The target was the bacterial sporulation protein YabP.

Target sequence: MEEKVRVKRPHRLNMEDRKRIDFTGITDVVSFDPVKVVLESDYGHITIKGEGLHVNRLSVEKGELDLDGRVDSVCYSEAGMKNKQDSFMSRLLR

Starting nanobody, numbered sequentially along the chain: QVKLQQSGGGLVQPGGSLRLSCAASESLSSYFTMGWYRQAPGNQRELVATILGNGVTDYADSVKGRFTISRDNAKNTVYLQMNNLEPGDTAVYYCNLKVYSEDEGTQPYWGQGTQVTVSS

The predicted pose of the binder on its target:
Amino acid sequence: MEEKVRVKRPHRLNMEDRKRIDFTGITDVVSFDPVKVVLESDYGHITIKGEGLHVNRLSVEKGELDLDGRVDSVCYSEAGMKNKQDSFMSRLLR
Amino acid sequence: QVKLQQSGGGLVQPGGSLRLSCAASESLSSYFTMGWYRQAPGNQRELVATILGNGVTDYADSVKGRFTISRDNAKNTVYLQMNNLEPGDTAVYYCNLKVYSEDEGTQPYWGQGTQVTVSS
């Protein structure tokens, strides 16, 4: 039995003047508050810290997010091992 | 451990409406994202609607203008109002809550699922 290999969604980040940051390749928006936003991507969790952060545009289906506000940091960390929705859904479908 | 209890659903004729509810078992930070997904037999689960902690919403193209997600943070509950239902909306609907901590990363929680059937 072969493991299924998923193609990682291409991910890009563009920041202008620390006042706007645009993302592609986002797989999820996990939490959002004006000083801290946590996103998921196929390349890890993305934690954005700042002040007055708010959503300018969101398309979860296309994996796109535009934030406005003062951006203080953008930090990547490794995604958890539970990046597979199959295991959770398997428990639900039993 | 957060548990999500769903209610609503059922059988409805095309053009009809249903409202789904999903309540979390405990009070959580209002900043965490909630949403609705659906899965028809033989298909992968697909996102239907998402609502961020600050109330920003987004929808799959197939349901825009017909479905509305909302949340009541005081009750830890998310809702999905489904109008103008079509046979293609037939699926099991699951609510979802995502919780994040630095120690554990993202922990998804899922409701038990509720069947929505659109049939004449």
């Amino acid at each position: 039995m072969e493991e299924k290999v998923r193609v990682k969604r291409p991910h890009r980040l563009n920041m202008e003047d620390r006042k706007r940051i645009d993302f592609t390749g986002i797989t999820d928006v996990v939490s959002f508050d004006p000083v801290k936003v946590v996103l998921e991507s196929d390349y890890g969790h993305i934690t954005i810290k700042g002040e007055g952060l708010h959503v300018n545009r969101l398309s979860v289906e296309k994996g796109e997010l535009d934030l406005d506000g003062r951006v203080d940091s953008v930090c990547y960390s490794e995604a958890g091992m539970k990046n597979k929705q199959d295991s959770f859904m398997s428990r639900l479908l039993r | 451990q957060v548990k999500l209890q769903q209610s609503g659903g059922g059988l409805v004729q095309p053009g009809g409406s249903l409202r789904l509810s999903c309540a979390a078992s405990e009070s959580l930070s209002s900043y965490f994202t909630m949403g609705w997904y659906r899965q028809a037999p033989g298909n992968q689960r697909e996102l239907v609607a998402t609502i961020l902690g600050n109330g920003v919403t987004d929808y799959a193209d197939s349901v825009k203008g017909r479905f509305t997600i909302s949340r009541d943070n005081a009750k830890n509950t998310v809702y999905l109002q489904m109008n103008n239902l079509e046979p293609g909306d037939t699926a099991v609907y699951y609510c979802n809550l995502k919780v994040y901590s630095e120690d554990e990363g993202t922990q998804p929680y899922w409701g038990q699922g509720t069947q929505v059937t659109v049939s004449s």

All structures and binding outcomes described here were computed, not measured.

## Candidate 1

Tyr100His + Pro108Thr altered CDR3 of the starting design, the first baseline. Tyr100 had packed against target Val30, Val38 and His45, while Pro108 had no steady contact. The pair was predicted to impair binding, and no reliable pose emerged. A smaller, more polar ring may have covered the two valines less well, although losing proline could also have loosened the loop.

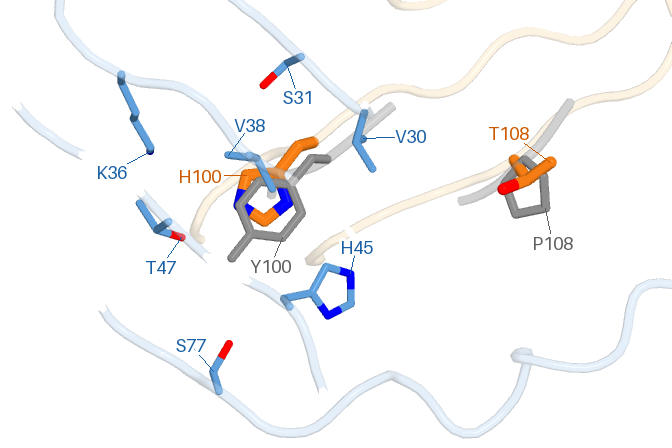
Tyr100His + Pro108Thr overlaid on the earlier pose near target Val30, Val38 and His45, with old side chains gray, new ones orange and target residues blue. Throughout, dashed lines are the polar contacts of just the one model drawn; the description keeps to bonds found in a majority of the models.

## Candidate 2

In Asp58Arg + Thr106Tyr, the CDR2 aspartate had contacted target Leu58 and Ser59 and hydrogen-bonded to the Val60 backbone. The CDR3 threonine had packed against target Val30 and Glu40 and hydrogen-bonded to Glu40 and His45. Predicted binding was greatly reduced, with no dependable placement. Either bulky replacement could have disrupted a close polar fit.

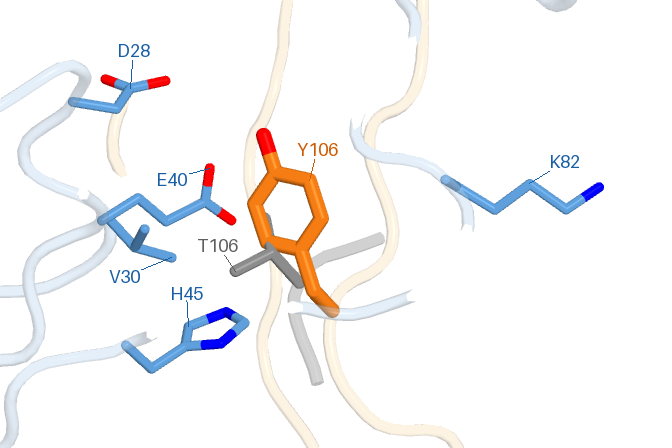
Thr106Tyr overlaid on the earlier pose near target Val30, Glu40 and His45.

## Candidate 3

Tyr31Asp + Tyr109Phe replaced two tyrosines. Tyr31, in CDR1, had rested against target Phe32 and Asp33, sharing a backbone hydrogen bond with Phe32. Tyr109, in CDR3, had no steady contact. The swaps were predicted to improve binding and became part of the baseline. Asp31 kept the backbone bond and added a hydrogen bond to target Ser31, which may have offset its like charge near Asp33. Phe109 still made no steady contact, but its contribution was not isolated.

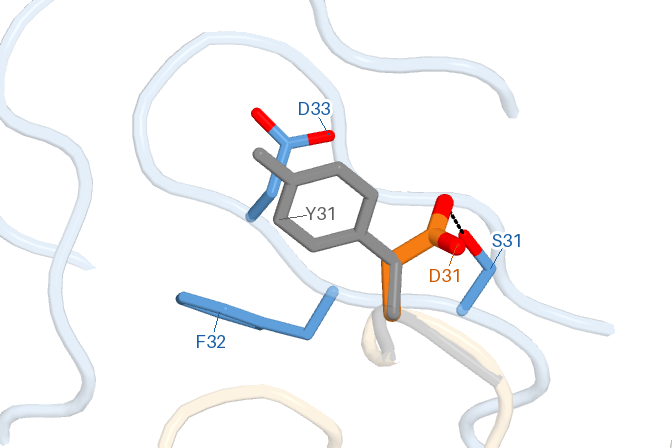
Tyr31Asp near target Ser31, Phe32 and Asp33, with the old binder overlaid on the new pose.

## Candidate 4

Asp31Leu + Gly53Ser replaced that aspartate, which bonded to target Ser31 and Phe32, and a CDR2 glycine that grazed target Phe32. This was predicted to be very damaging. Ser53 gained a hydrogen bond to the target Phe32 backbone, while Leu31 packed against target Asp33 and made neither of the aspartate's bonds. Those losses may have outweighed both the new bond and the removal of charge repulsion.

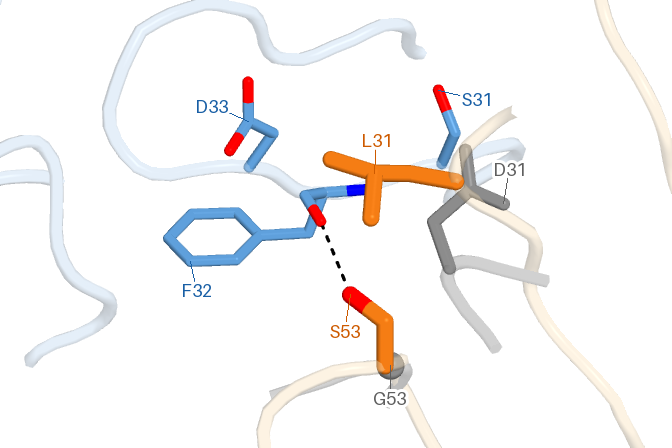
Asp31Leu + Gly53Ser beside target Ser31, Phe32 and Asp33.

## Candidate 5

Thr50Asn + Thr106Ser changed a CDR2 residue that brushed target Val60 and the CDR3 residue contacting target Val30, Glu40 and His45. The pair was predicted to be advantageous and was carried into the baseline. Asn50 lightly touched target Asp28 and Val60. Ser106 still bonded to Glu40 and packed against all three earlier partners, but no longer bonded to His45. Elsewhere, binder Glu104 gained packing against target Met81, and binder Thr33 lost its packing against Val30. The smaller serine may have let CDR3 settle differently, though neither swap could be credited alone.

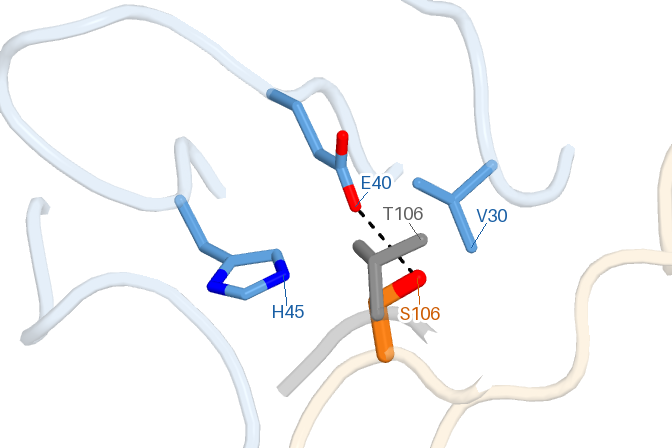
Thr106Ser beside target Val30, Glu40 and His45.

## Candidate 6

Thr33Tyr + Asp58Thr replaced two residues that hydrogen-bonded to the target backbone: Thr33 of CDR1 at Val29 and Val30, and Asp58 at Val60. The swaps were predicted to weaken binding sharply, and the model could not place the binder confidently. Tyrosine was probably too large to fit against the strand, and threonine may not have reproduced the aspartate's bond.

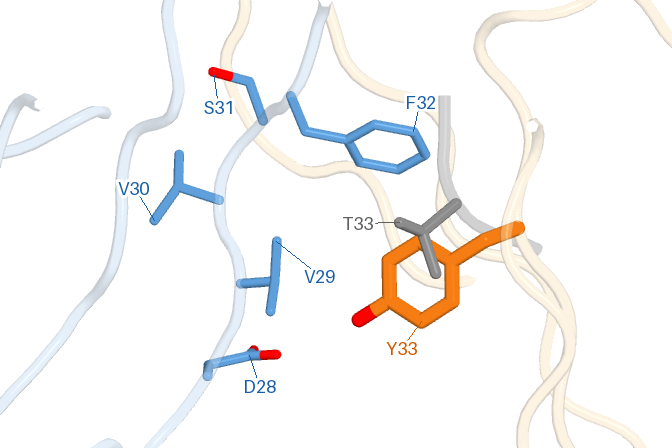
Thr33Tyr beside target Val29 and Val30.

## Candidate 7

Leu52Glu + Asp103Glu altered a CDR2 leucine seated against target Val29, Phe32 and Leu58, and a CDR3 aspartate that skimmed target Met81. Predicted binding fell steeply, leaving no trustworthy pose. Pressing a charge into a hydrophobic patch seemed a likelier cause than lengthening the peripheral acid.

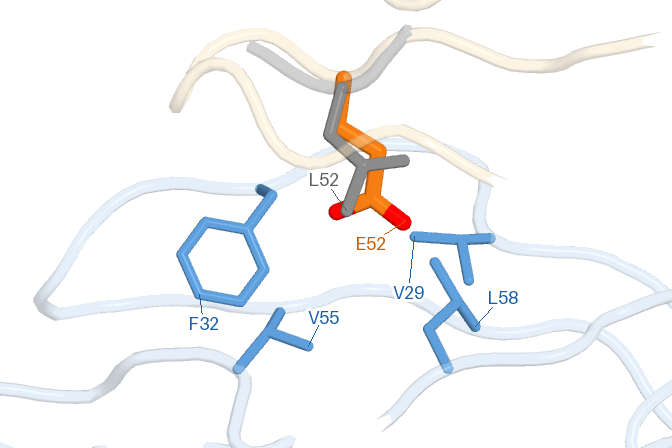
Leu52Glu overlaid on the earlier pose near target Val29, Phe32 and Leu58.

## Candidate 8

Lys98Met + Tyr100Thr changed two CDR3 residues. Lys98 had packed against target Asp28 and Val30 and formed a salt bridge with Asp28, while Tyr100 had covered target Val30, Val38 and His45. The combination was predicted to be very harmful, and the pose was uncertain. Methionine could not form the salt bridge and threonine offered little packing surface, so either could have been responsible.

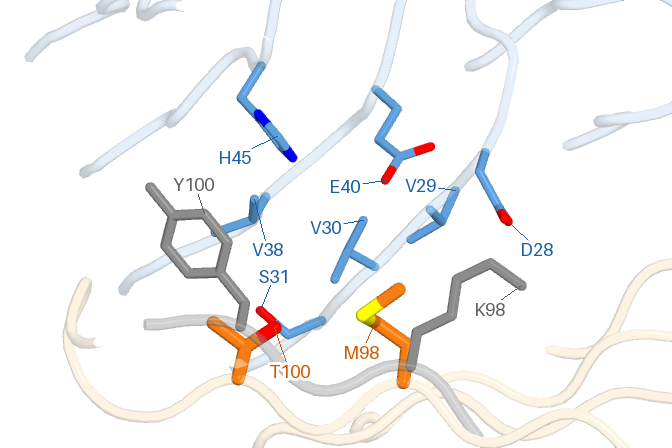
Lys98Met + Tyr100Thr overlaid on the earlier pose near target Asp28, Val30, Val38 and His45.

## Candidate 9

Tyr100Thr + Ser106Gly shortened two side chains that both contacted target Val30 and His45, with the serine also bonding to Glu40. The pair was predicted to impair binding severely, and no reliable pose was found. Losing the ring and the serine hydroxyl probably left this part of the target poorly matched, and glycine may have made the loop more flexible.

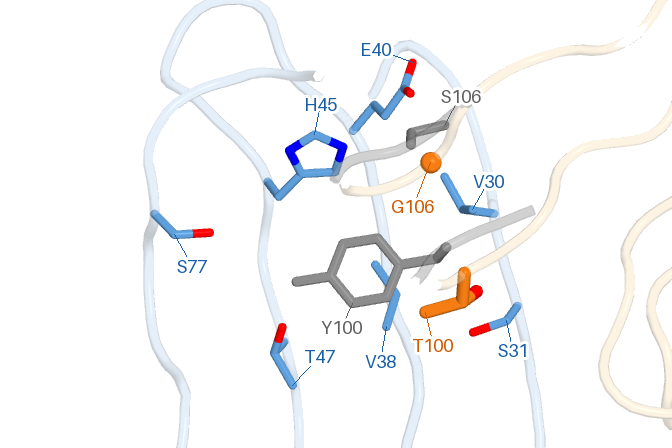
Tyr100Thr + Ser106Gly overlaid on the earlier pose near target Val30, Val38, Glu40 and His45.

## Candidate 10

Asp58Asn + Asp103Asn neutralized the aspartate bonded to the target Val60 backbone and the one grazing target Met81. Predicted binding was much reduced, without a dependable placement. Since asparagine is nearly the same size, the result suggested that charge mattered, perhaps because a carboxylate accepts a backbone hydrogen bond more strongly than an amide does.

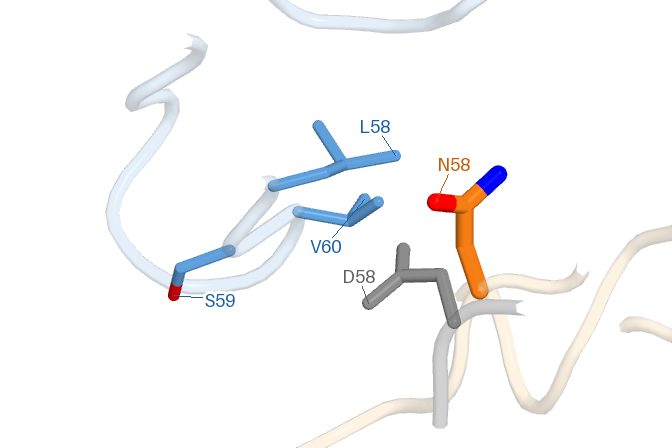
Asp58Asn beside target Leu58, Ser59 and Val60.

## Candidate 11

Thr33Met + Asp103Phe put hydrophobic residues in place of the threonine bonded to target Val29 and Val30 and the aspartate near target Met81. This was predicted to be highly damaging. The pose shifted, with Met33 packing against Val29 but making none of the threonine's hydrogen bonds, and Phe103 only brushing target Lys82. Binder Asp31 gained packing against target Phe32, while binder Phe32, Lys98 and Glu104 each lost a packing contact. Loss of the bonds along the strand plausibly drove the shift.

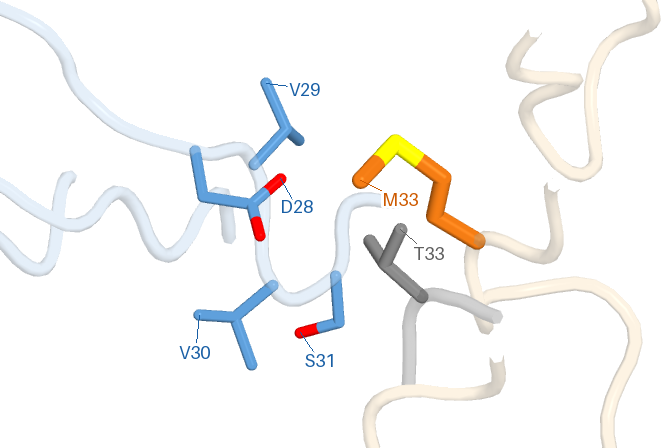
Thr33Met beside target Val29 and Val30.

## Candidate 12

Gly53Lys + Gly105Tyr replaced glycines in CDR2 and CDR3 that lightly touched target Phe32 and Met81, respectively. The swaps were predicted to weaken binding greatly, and no confident placement resulted. Either site may have lacked room for a large side chain or needed glycine's backbone freedom.

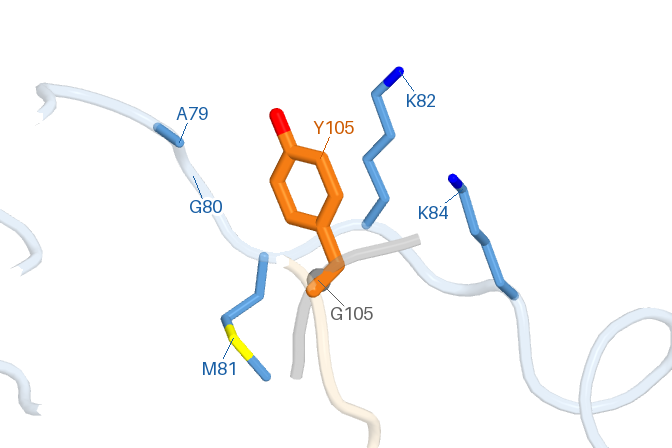
Gly105Tyr near target Gly80, Met81 and Lys82.

## Candidate 13

In Asn50Gln + Glu104Trp, the asparagine had grazed target Asp28 and Val60, and the CDR3 glutamate had packing and a backbone hydrogen bond with target Met81. The pair was predicted to be very harmful. Gln50 brushed target Leu58 and Val60, while Trp104 packed against target Asn83, Gln85 and Phe88 in a shifted pose. Binder Asp31 and Thr33 lost bonds to target Phe32 and Val29, respectively, and binder Phe32 lost its packing against Ser31. The new peripheral packing apparently did not make up for a disturbed CDR1.

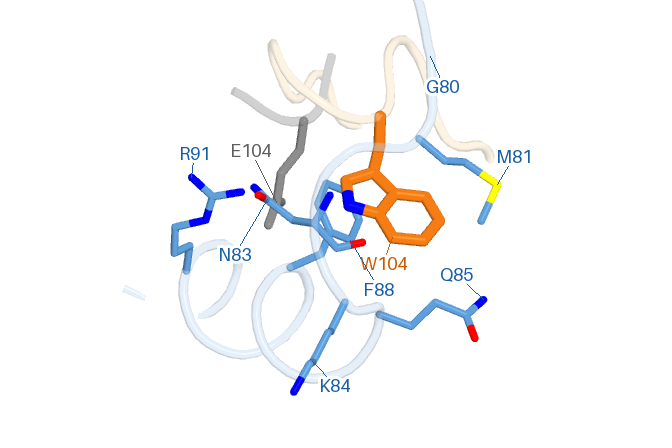
Glu104Trp near target Met81, Asn83, Gln85 and Phe88.

## Candidate 14

Asp31Val + Gln107Thr changed the aspartate, which in this baseline shared a backbone bond with target Phe32 and lay against Asp33, and a CDR3 glutamine packed against target Met81. Predicted binding dropped sharply. Val31 kept the bond and the packing, but Thr107 made no steady contact, and binder Glu104 no longer packed against Met81. The weaker hold on Met81 may have contributed, whereas the contacts showed no clear penalty for valine.

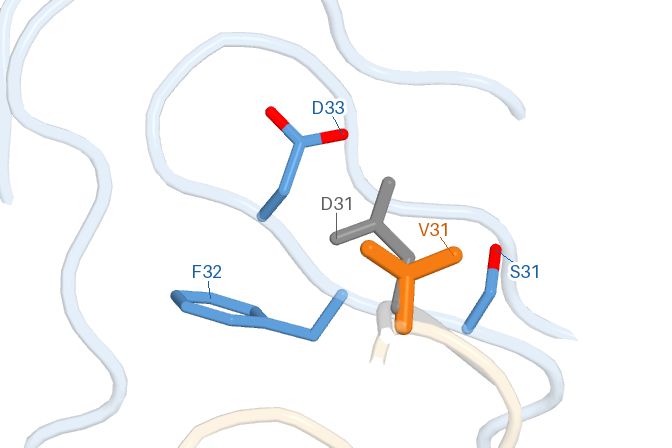
Asp31Val beside target Ser31, Phe32 and Asp33.

## Candidate 15

Asp31Phe + Thr33Ser altered the CDR1 residues that hydrogen-bonded along the target strand, at Phe32 and at Val29 and Val30, respectively. The swaps were predicted to impair binding severely, leaving the pose unresolved. The starting design had accommodated an aromatic ring at position 31, so bulk alone was an unconvincing explanation, and the serine may have played a part.

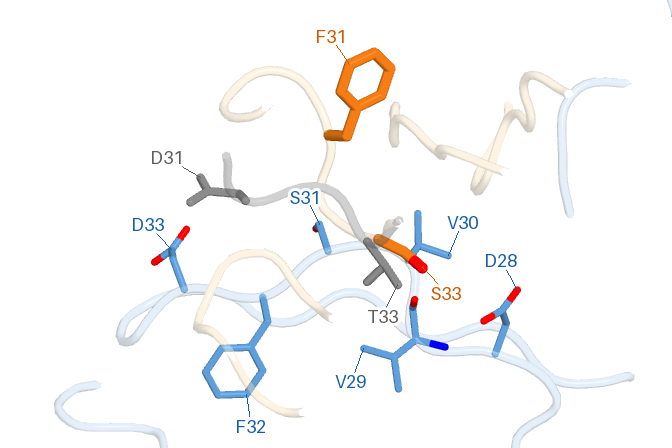
Asp31Phe + Thr33Ser overlaid on the earlier pose near target Val29, Val30, Phe32 and Asp33.

## Candidate 16

Thr33Ser + Phe109Tyr trimmed the threonine bonded to target Val29 and Val30 and restored the original tyrosine at a site without steady contact. Predicted binding was greatly reduced, and no reliable pose emerged. Because Tyr109 had been compatible with the starting pose, Ser33 was the likelier cause. Threonine's methyl group may have helped orient the hydroxyl and favor a strand-like backbone.

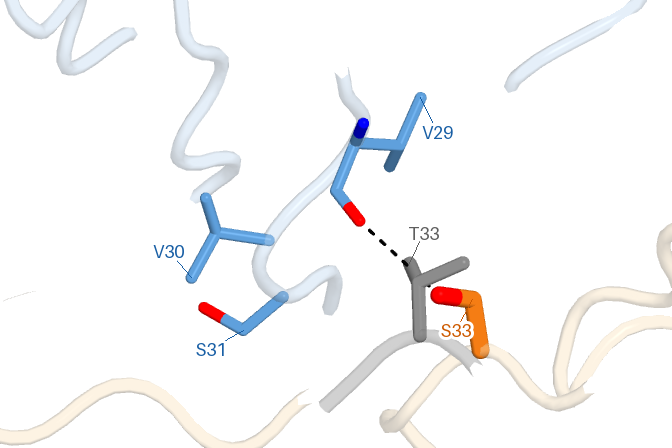
Thr33Ser beside target Val29, Val30 and Ser31.

## Final design

Candidate 5 was the best overall, carrying Tyr31Asp + Thr50Asn + Thr106Ser + Tyr109Phe. Its predicted binding was greatly improved over the start, and its modelled interface was moderately confident.

Final sequence: QVKLQQSGGGLVQPGGSLRLSCAASESLSSDFTMGWYRQAPGNQRELVANILGNGVTDYADSVKGRFTISRDNAKNTVYLQMNNLEPGDTAVYYCNLKVYSEDEGSQPFWGQGTQVTVSS

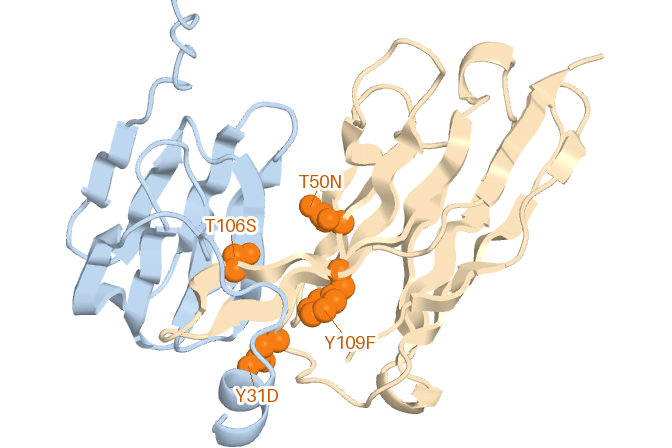
The final complex, with the target pale blue, the binder pale orange and side chains that differ from the start as orange spheres.

## What the predictions favored

Because swaps came in pairs, the preferences at individual positions remained inferences. The predictions favored a CDR1 that hydrogen-bonded along the target strand from Val29 to Phe32, with aspartate at binder position 31 and threonine at 33. In CDR2, they favored hydrophobic Leu52 against target Val29, Phe32 and Leu58, and acidic Asp58 at the target Val60 backbone. In CDR3, they favored positive Lys98 opposite target Asp28, aromatic Tyr100 over target Val30, Val38 and His45, and a small hydroxyl-bearing residue at 106 for target Glu40. Binder Glu104 and Gln107 added contacts with target Met81.

The predictions argued against charge at binder position 52, a smaller residue at 100, and bulk at 53 or 104 to 106. Even the conservative swaps Thr33Ser and Asp58Asn appeared only in candidates with much weaker predicted binding.